Redesigning a minibinder for an AMMECR1 domain protein

Target, an AMMECR1 domain-containing protein from Piscirickettsiaceae: MKLNTDQESELFSLVKQTILDGLKGVTPQEVMSDDDALNQLGACFVTLTIDKQLRGCIGSLQAHLPLIQDVANNAYKAAFQDPRFPPLTEGEAEEIDIEVSILTAPEIIAGCSSKEALLAQLTPFEDGLVISDERHRATYLPSVWKQLPDKNAFVDNLMLKAGMTHWSENMRCERYHVQAYEAFWGDID

Starting binder, 67 residues: QFSFSFLDYMISYLSRKLEEALRKIEENGGNGEKELQEFLELVERFVKFYEENKDNDDDIFIFFFKL

A model of the two together, with the target as the first chain:
């Protein structure tokens, strides 16, 4: 889904209000938009950075909630429940850059019987990738290509993230794309 | 399926963070009380996150942005 300017503004205002409420101990409430497009099932990631350093990132790979609700829930989780970080503080909130990444539904990549078969089909800097087998699952958003531009490294590190030691006979590969939108806290109404 | 994927991620992430903490302790001449306390707090947050989410619906992904 590609957002227009009004839709972007609505989502960022919601992210900011969700974080402000969370600083006061209030969890996300049920939310709906007057814009029906934002009430359709969708999946997003919310990424918070301070001085270009990761401060929290939580998201959904599958559309299971209205997009606007998923944005609010993931904003709260990224700010206060990402276990890699302590809960966001009021002072830190003033300094965050916010990215909302809206995902397309993952589509099966056919013919991935081997790692080499997957590598032949990947498009660096465009494809988000999900790999899974009976016991393991992991994903990289397209933005990870900036750190891992080599296809082999991208897939090897994703397998490591998933806890996979070999290419499974039952390996499932799916690709997706994102539309990313960014705003600085101070610029959000 | 959340539990397996998250546990594998958690173990890998915490192992890397422990190695980083141990390296900093060596660089500081073996004084590591701060680094160890920070690591233990990290472990505690991961355990809490796991306990709160192990029975929930799938698809919470924790991104690692490498800088």
């Amino acid at each position: 889904m590609k957002l227009n300017t009004d839709q972007e503004s609505e989502l960022f205002s919601l992210v900011k209000q969700t974080i402000l409420d969370g600083l006061k101990g209030v969890t996300p409430q049920e939310v709906m938009s007057d814009d029906d497009a934002l009430n359709q099932l969708g999946a997003c990631f919310v990424t918070l950075t301070i001085d270009k350093q990761l401060r929290g990132c939580i998201g959904s790979l599958q559309a299971h909630l209205p997009l606007i609700q998923d944005v609010a829930n993931n904003a709260y989780k990224a700010a206060f429940q990402d276990p890699r970080f302590p809960p966001l503080t009021e002072g830190e909130a003033e300094e965050i850059d916010i990215e909302v990444s809206i995902l397309t539904a993952p589509e099966i990549i056919a013919g991935c019987s081997s790692k080499e078969a997957l590598l032949a089909q990947l498009t660096p800097f465009e494809d988000g990738l999900v790999i899974s087998d009976e016991r393991h699952r992991a994903t990289y958003l397209p933005s990870v290509w900036k750190q891992l531009p080599d296809k082999n490294a991208f897939v090897d590190n994703l397998m490591l993230k998933a806890g996979m030691t070999h290419w499974s006979e039952n390996m499932r590969c799916e690709r997706y794309h994102v539309q990313a939108y960014e705003a600085f806290w101070g610029d959000i109404d | 399926q959340f539990s397996f994927s998250f546990l594998d991620y958690m173990i890998s992430y915490l192992s890397r963070k422990l190695e980083e903490a141990l390296r900093k302790i060596e660089e500081n001449g073996g004084n590591g009380e701060k680094e160890l306390q920070e690591f233990l707090e990290l472990v505690e947050r991961f355990v809490k996150f796991y306990e709160e989410n192990k029975d929930n619906d799938d698809d919470i992904f924790i991104f690692f942005f490498k800088l």

The target's site includes strand residues F45, C57, R137 and T139, a loop from D82 to P86, and helical residues V144, Q147 and K161. The binder faces it with two helices and a C-terminal loop, or tail. All structures and binding effects here are computed, not measured. Each candidate is built on and compared with the incumbent, the best design so far. Replacements are always in the binder.

1. Is Y13V+F49M+F63W predicted to enhance binding to the target? Result: No, it reduces predicted binding. In the binder's first helix, Y13 rests against target R84, a contact the shorter valine loses. M49, in the second helix, keeps the contact with target P83, and the tail's W63 only grazes the target. The lost tyrosine contact is a plausible cause, though not tested alone.

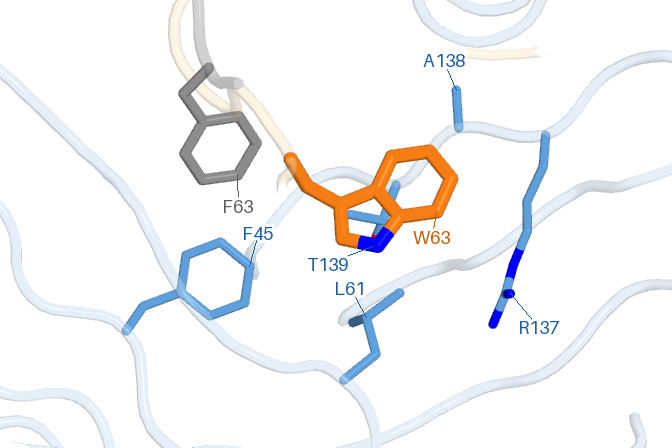
F63W near target F45, L61 and T139, with the old side chain gray, the new one orange and target residues blue. In every panel, a dashed line is a polar contact in that particular model; the discussion ignores those that don't recur across predictions.

2. Is I62H+F64H modelled as better, worse or the same as the incumbent? Result: About the same. Both original tail residues make only glancing contact. In a shifted pose, binder H62 forms a backbone hydrogen bond with target G59, and binder H64 lies against target F45 and C57. Burying polar histidines may offset these gains.

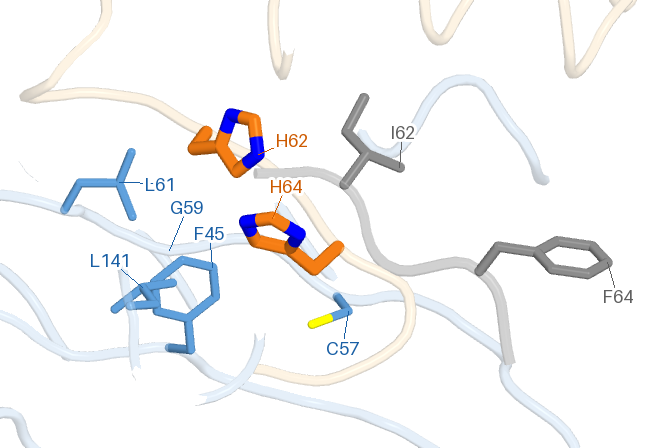
I62H+F64H with target F45, C57, G59 and L61.

3. True or false: relative to the incumbent, D8P+F64P+F65H is predicted to favor binding. Result: True, and it becomes the incumbent. The two tail phenylalanines scarcely engage the target, whereas P64 nestles against target F45, C57 and L141, and H65 against target T47, L54 and C57. In the first helix, P8 gives up the aspartate's contact with target G163. Smaller rings may seat the tail better, but the credit cannot be divided.

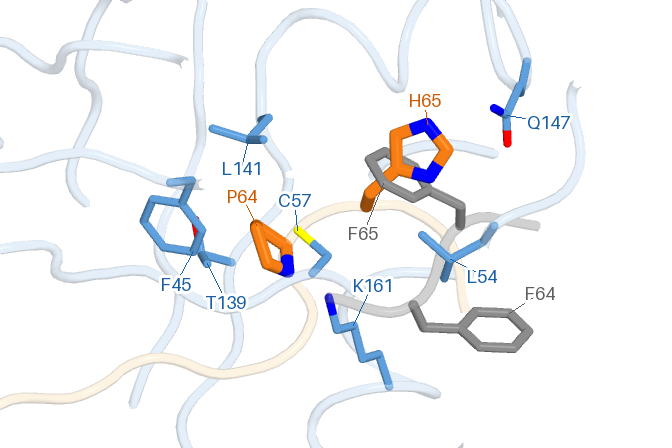
F64P+F65H with target F45, L54, C57 and L141.

4. Does R16L+F63W strengthen predicted binding? Result: No, it stays about the same. Binder position 16 has no lasting contact either way. Binder F63 now sits against target I58 and D82 to R84, while the larger tryptophan moves to target L141 and V144. The pose shifts and binder P64 leaves target F45 and C57, apparently an even trade.

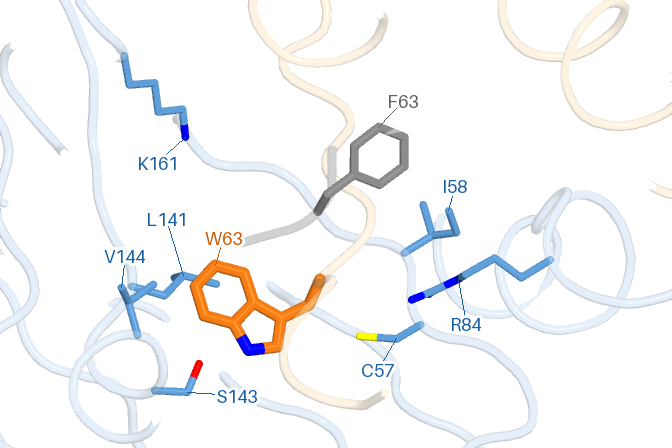
F63W with target I58, R84, L141 and V144.

5. Is R16W+F46Y+E52L expected to hold the target more tightly? Result: Seemingly not; its predicted grip loosens greatly. Binder positions 16 and 52 stay clear of the target, and Y46 touches target P83 and R84 just as the phenylalanine does. Yet the pose shifts, breaking binder D59's salt bridge with target R137 and pulling binder F63 off target I58 and P83. The replaced residues' own contacts do not explain this.

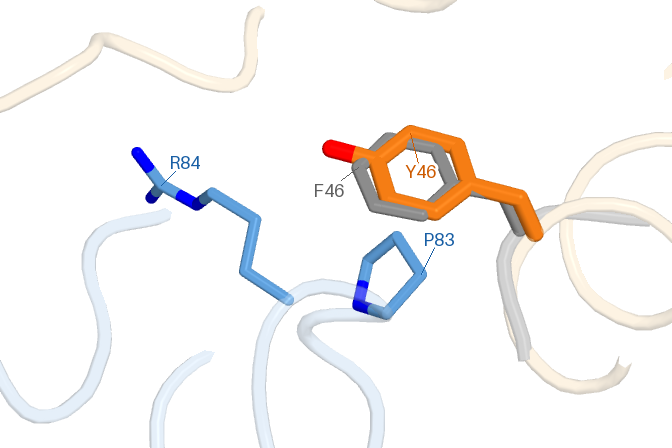
F46Y beside target P83 and R84.

6. After R45Q+F46L+F63E, is the binder predicted to attach better? Result: No, far less well, and no reliable pose emerges. In the incumbent, binder R45 hydrogen-bonds to the backbone of target P83 and F85, while binder F46 and F63 press on target P83 and R84. Shortening the arginine and removing both rings probably strips too much support from this target loop.

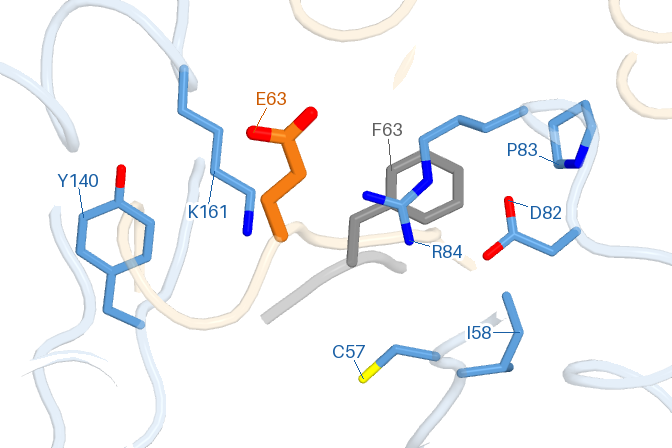
F63E, overlaid on the incumbent's pose, near target I58, P83 and R84.

7. Does L42I+R45Y enhance computed binding? Result: No, it reduces it sharply, leaving the binder's placement uncertain. Both positions lie in the second helix, where L42 leans on target R84. Tyrosine cannot copy the way binder R45 donates several hydrogen bonds to the target's backbone, a likely liability, though isoleucine's different branching may also matter.

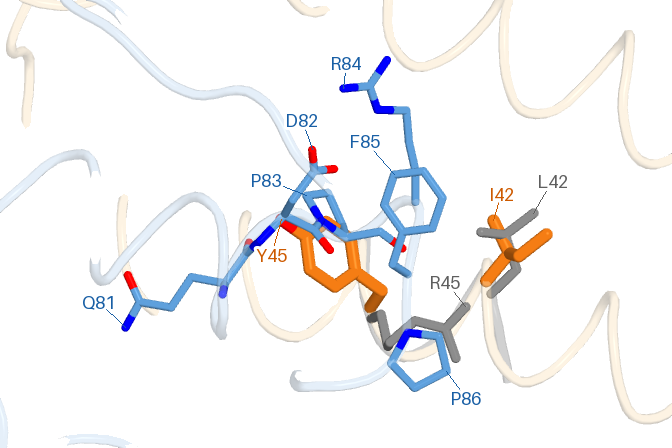
L42I+R45Y, overlaid on the incumbent's pose, beside target Q81 to P86.

8. Is Y13D+P64F predicted to be better, worse or the same? Result: Far worse, with no dependable pose. Aspartate could complement target R84 in charge, but lacks the broad ring that binder Y13 lays against it. Position 64 reverts to the phenylalanine that engages poorly in the starting binder. Either could contribute.

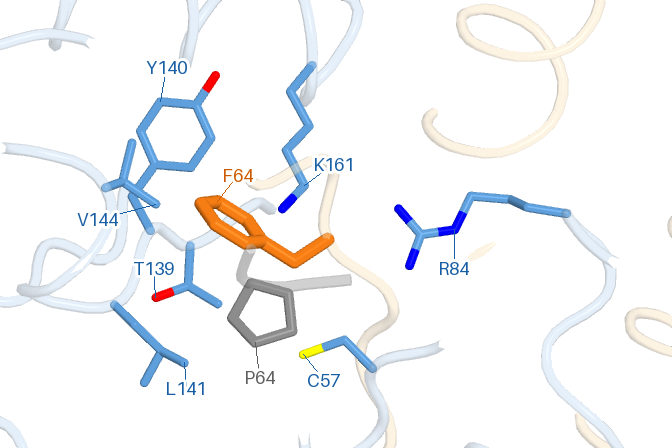
P64F, overlaid on the incumbent's pose, near target C57, L141 and V144.

9. True or false: E52K+I60S would favor binding in the model. Result: False; predicted binding is essentially unaffected. Binder K52 only brushes target Q81, and binder position 60 skims target I58, G59 and K77 as either isoleucine or serine. Both positions seem peripheral, and new contacts elsewhere bring no clear benefit.

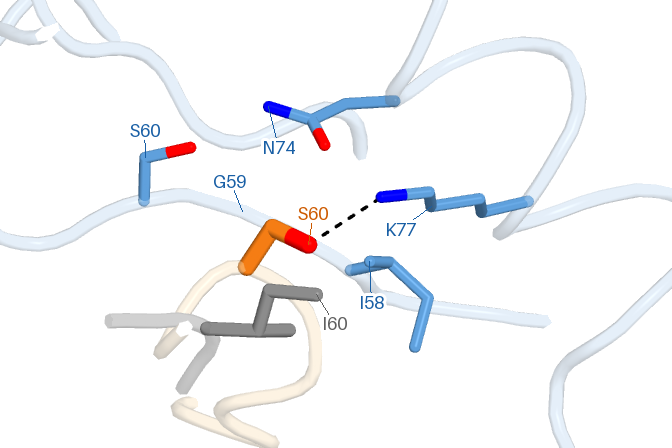
I60S near target I58, G59 and K77.

10. Does L42E+H65M+L67Q strengthen modelled binding? Result: No, it gets much weaker. Binder E42 loses the leucine's close contact with target R84 despite its opposite charge. Binder M65 keeps target L54 but loses T47 and C57, and Q67 finds no stable partner. The pose shifts, drawing binder F63 off target I58, P83 and R84. Lost close packing may explain the decline.

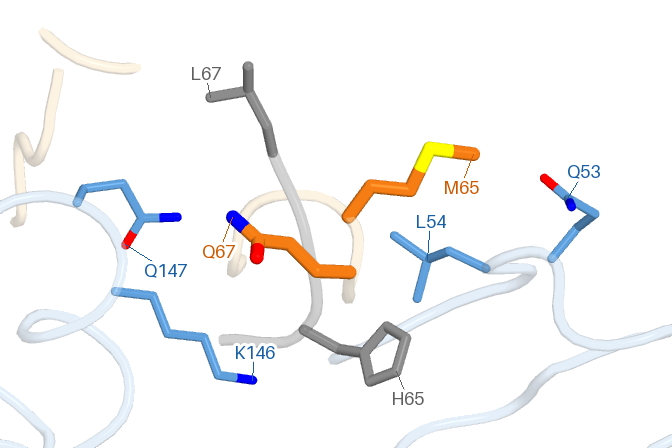
H65M+L67Q with target L54, K146 and Q147.

11. Does D59K+F63R hold on more tightly in the prediction? Result: Seemingly not; its grip loosens. Reversing the charge at binder position 59 removes the salt bridge with target R137. Binder R63 forms another with target E99 and moves onto target F45 and C57, which binder P64 vacates as the pose shifts. The new arrangement apparently does not repay what is lost.

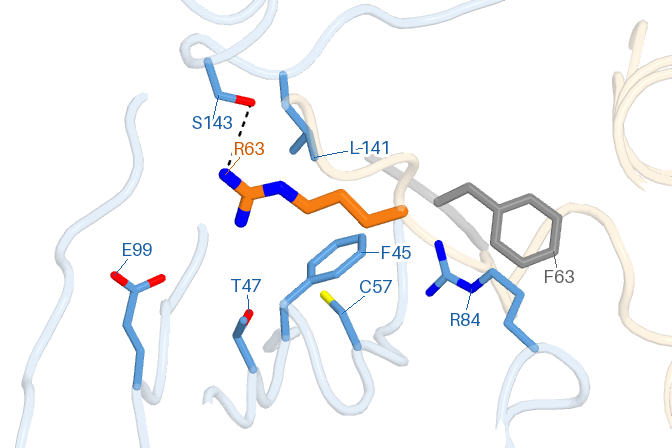
F63R with target F45, C57, R84 and E99.

12. After F4Y+K66R+L67Q, is attachment expected to improve? Result: No, it is about as before. All three original residues touch the target only lightly, and binder Y4 and Q67 add little. Binder R66 gains a salt bridge with target E99, but the shifted pose loses the one between binder D59 and target R137. These changes may cancel.

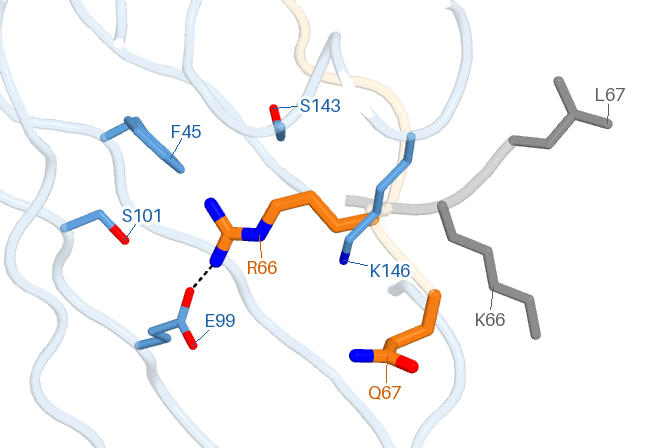
K66R+L67Q with target E99, S143 and K146.

13. Is R45M+K66Y predicted to enhance binding? Result: No, it reduces it. Binder M45 still lies against target P83 and F85, but cannot make arginine's hydrogen bonds and no longer reaches target P86. Binder Y66 is as loosely engaged as the lysine. This suggests that position 45 needs its polar tip as well as its length.

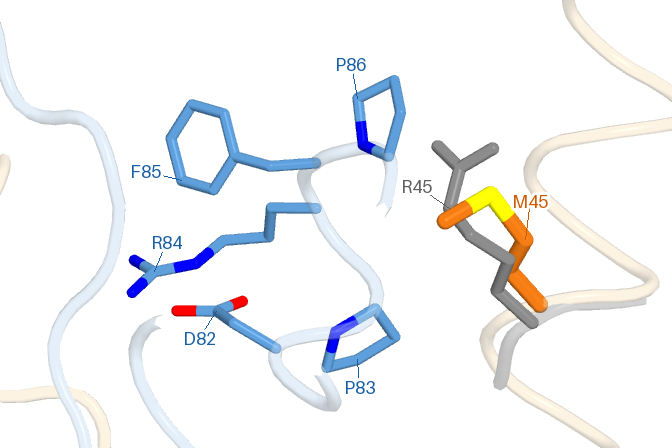
R45M beside target P83, F85 and P86.

14. Is P64A+K66P computed to be better, worse or the same? Result: Better, making it the new incumbent. Unlike proline, alanine has a backbone NH to donate, and binder A64 gains a backbone hydrogen bond with target L141 while still touching target F45. Binder P66 settles against target V144 and Q147, which the lysine merely brushes. Either or both may be responsible.

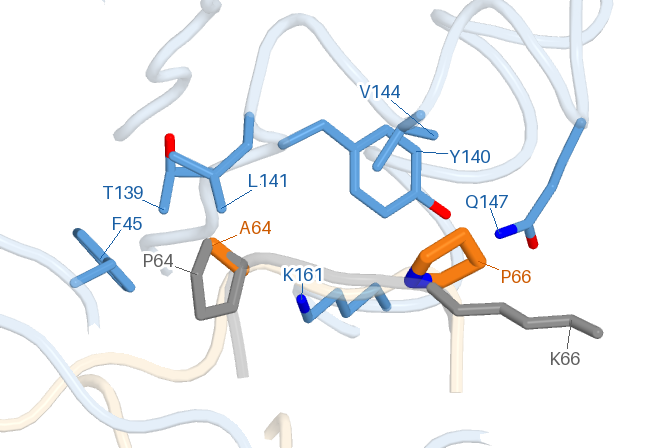
P64A+K66P with target F45, L141, V144 and Q147.

15. True or false: L42N+F46Y+H65F is expected to favor binding. Result: False; it is predicted to disfavor binding. The polar N42 loosens the binder's contact with target R84, while Y46 keeps the phenylalanine's partners. Binder F65 retains its backbone hydrogen bond to target K161 but leaves target L54 and C57 for R84. Weaker packing at 42 and 65 would fit candidate 10 too.

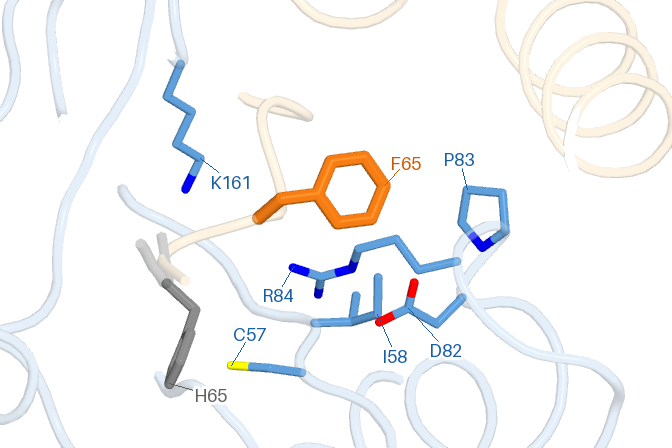
H65F with target C57, R84 and K161.

16. Does S5Y+I60Y strengthen predicted binding? Result: No, it stays about the same, so the incumbent stands. Binder Y5 extends the serine's contact with target R137 to R135 and H136. Binder Y60 reaches target Q62 and H64, where the isoleucine has little hold. Extra contact at these apparently peripheral spots seems to add little.

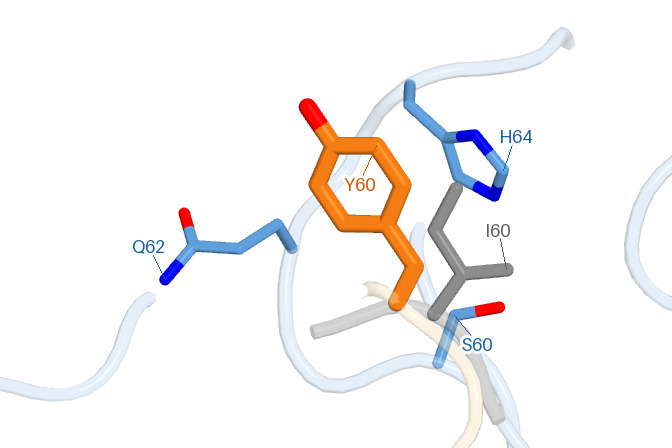
I60Y near target S60, Q62 and H64.

The best design is candidate 14, which carries D8P+F64A+F65H+K66P and is predicted to bind far better than the start.

Final binder: QFSFSFLPYMISYLSRKLEEALRKIEENGGNGEKELQEFLELVERFVKFYEENKDNDDDIFIFAHPL

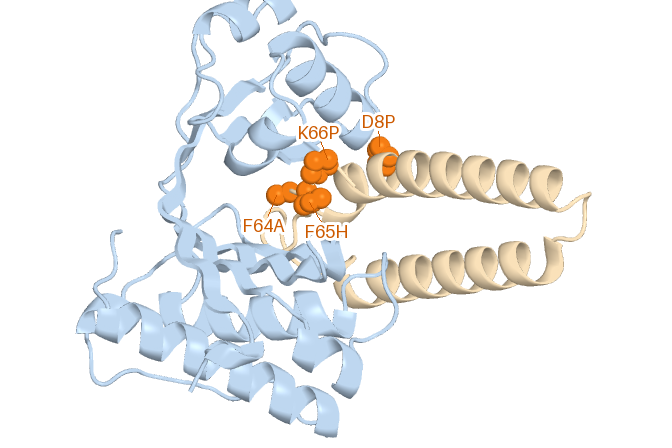
The final complex, with the target pale blue, the binder pale orange and side chains that differ from the start as orange spheres.

What does this target want from a binder? The predictions favor a firm hold on its P83 to P86 loop. Binder R45 supplies hydrogen bonds to that backbone, while aromatic Y13, F46, F49 and F63 and nonpolar L42 cover target P83 and R84. An acidic residue at binder position 59 suits target R137.

In the tail, the predictions favor compact side chains: alanine at 64, whose backbone pairs with target L141; histidine at 65, against target L54 and C57; and proline at 66, against target V144 and Q147.

They disfavor candidates that replace binder R45, Y13, L42 or F46, or put a charge at 63, although every such change comes with other replacements. Acids at 13 or 42 appear to be no substitute for packing against target R84, and added bulk at 5 and 60 brings no predicted gain.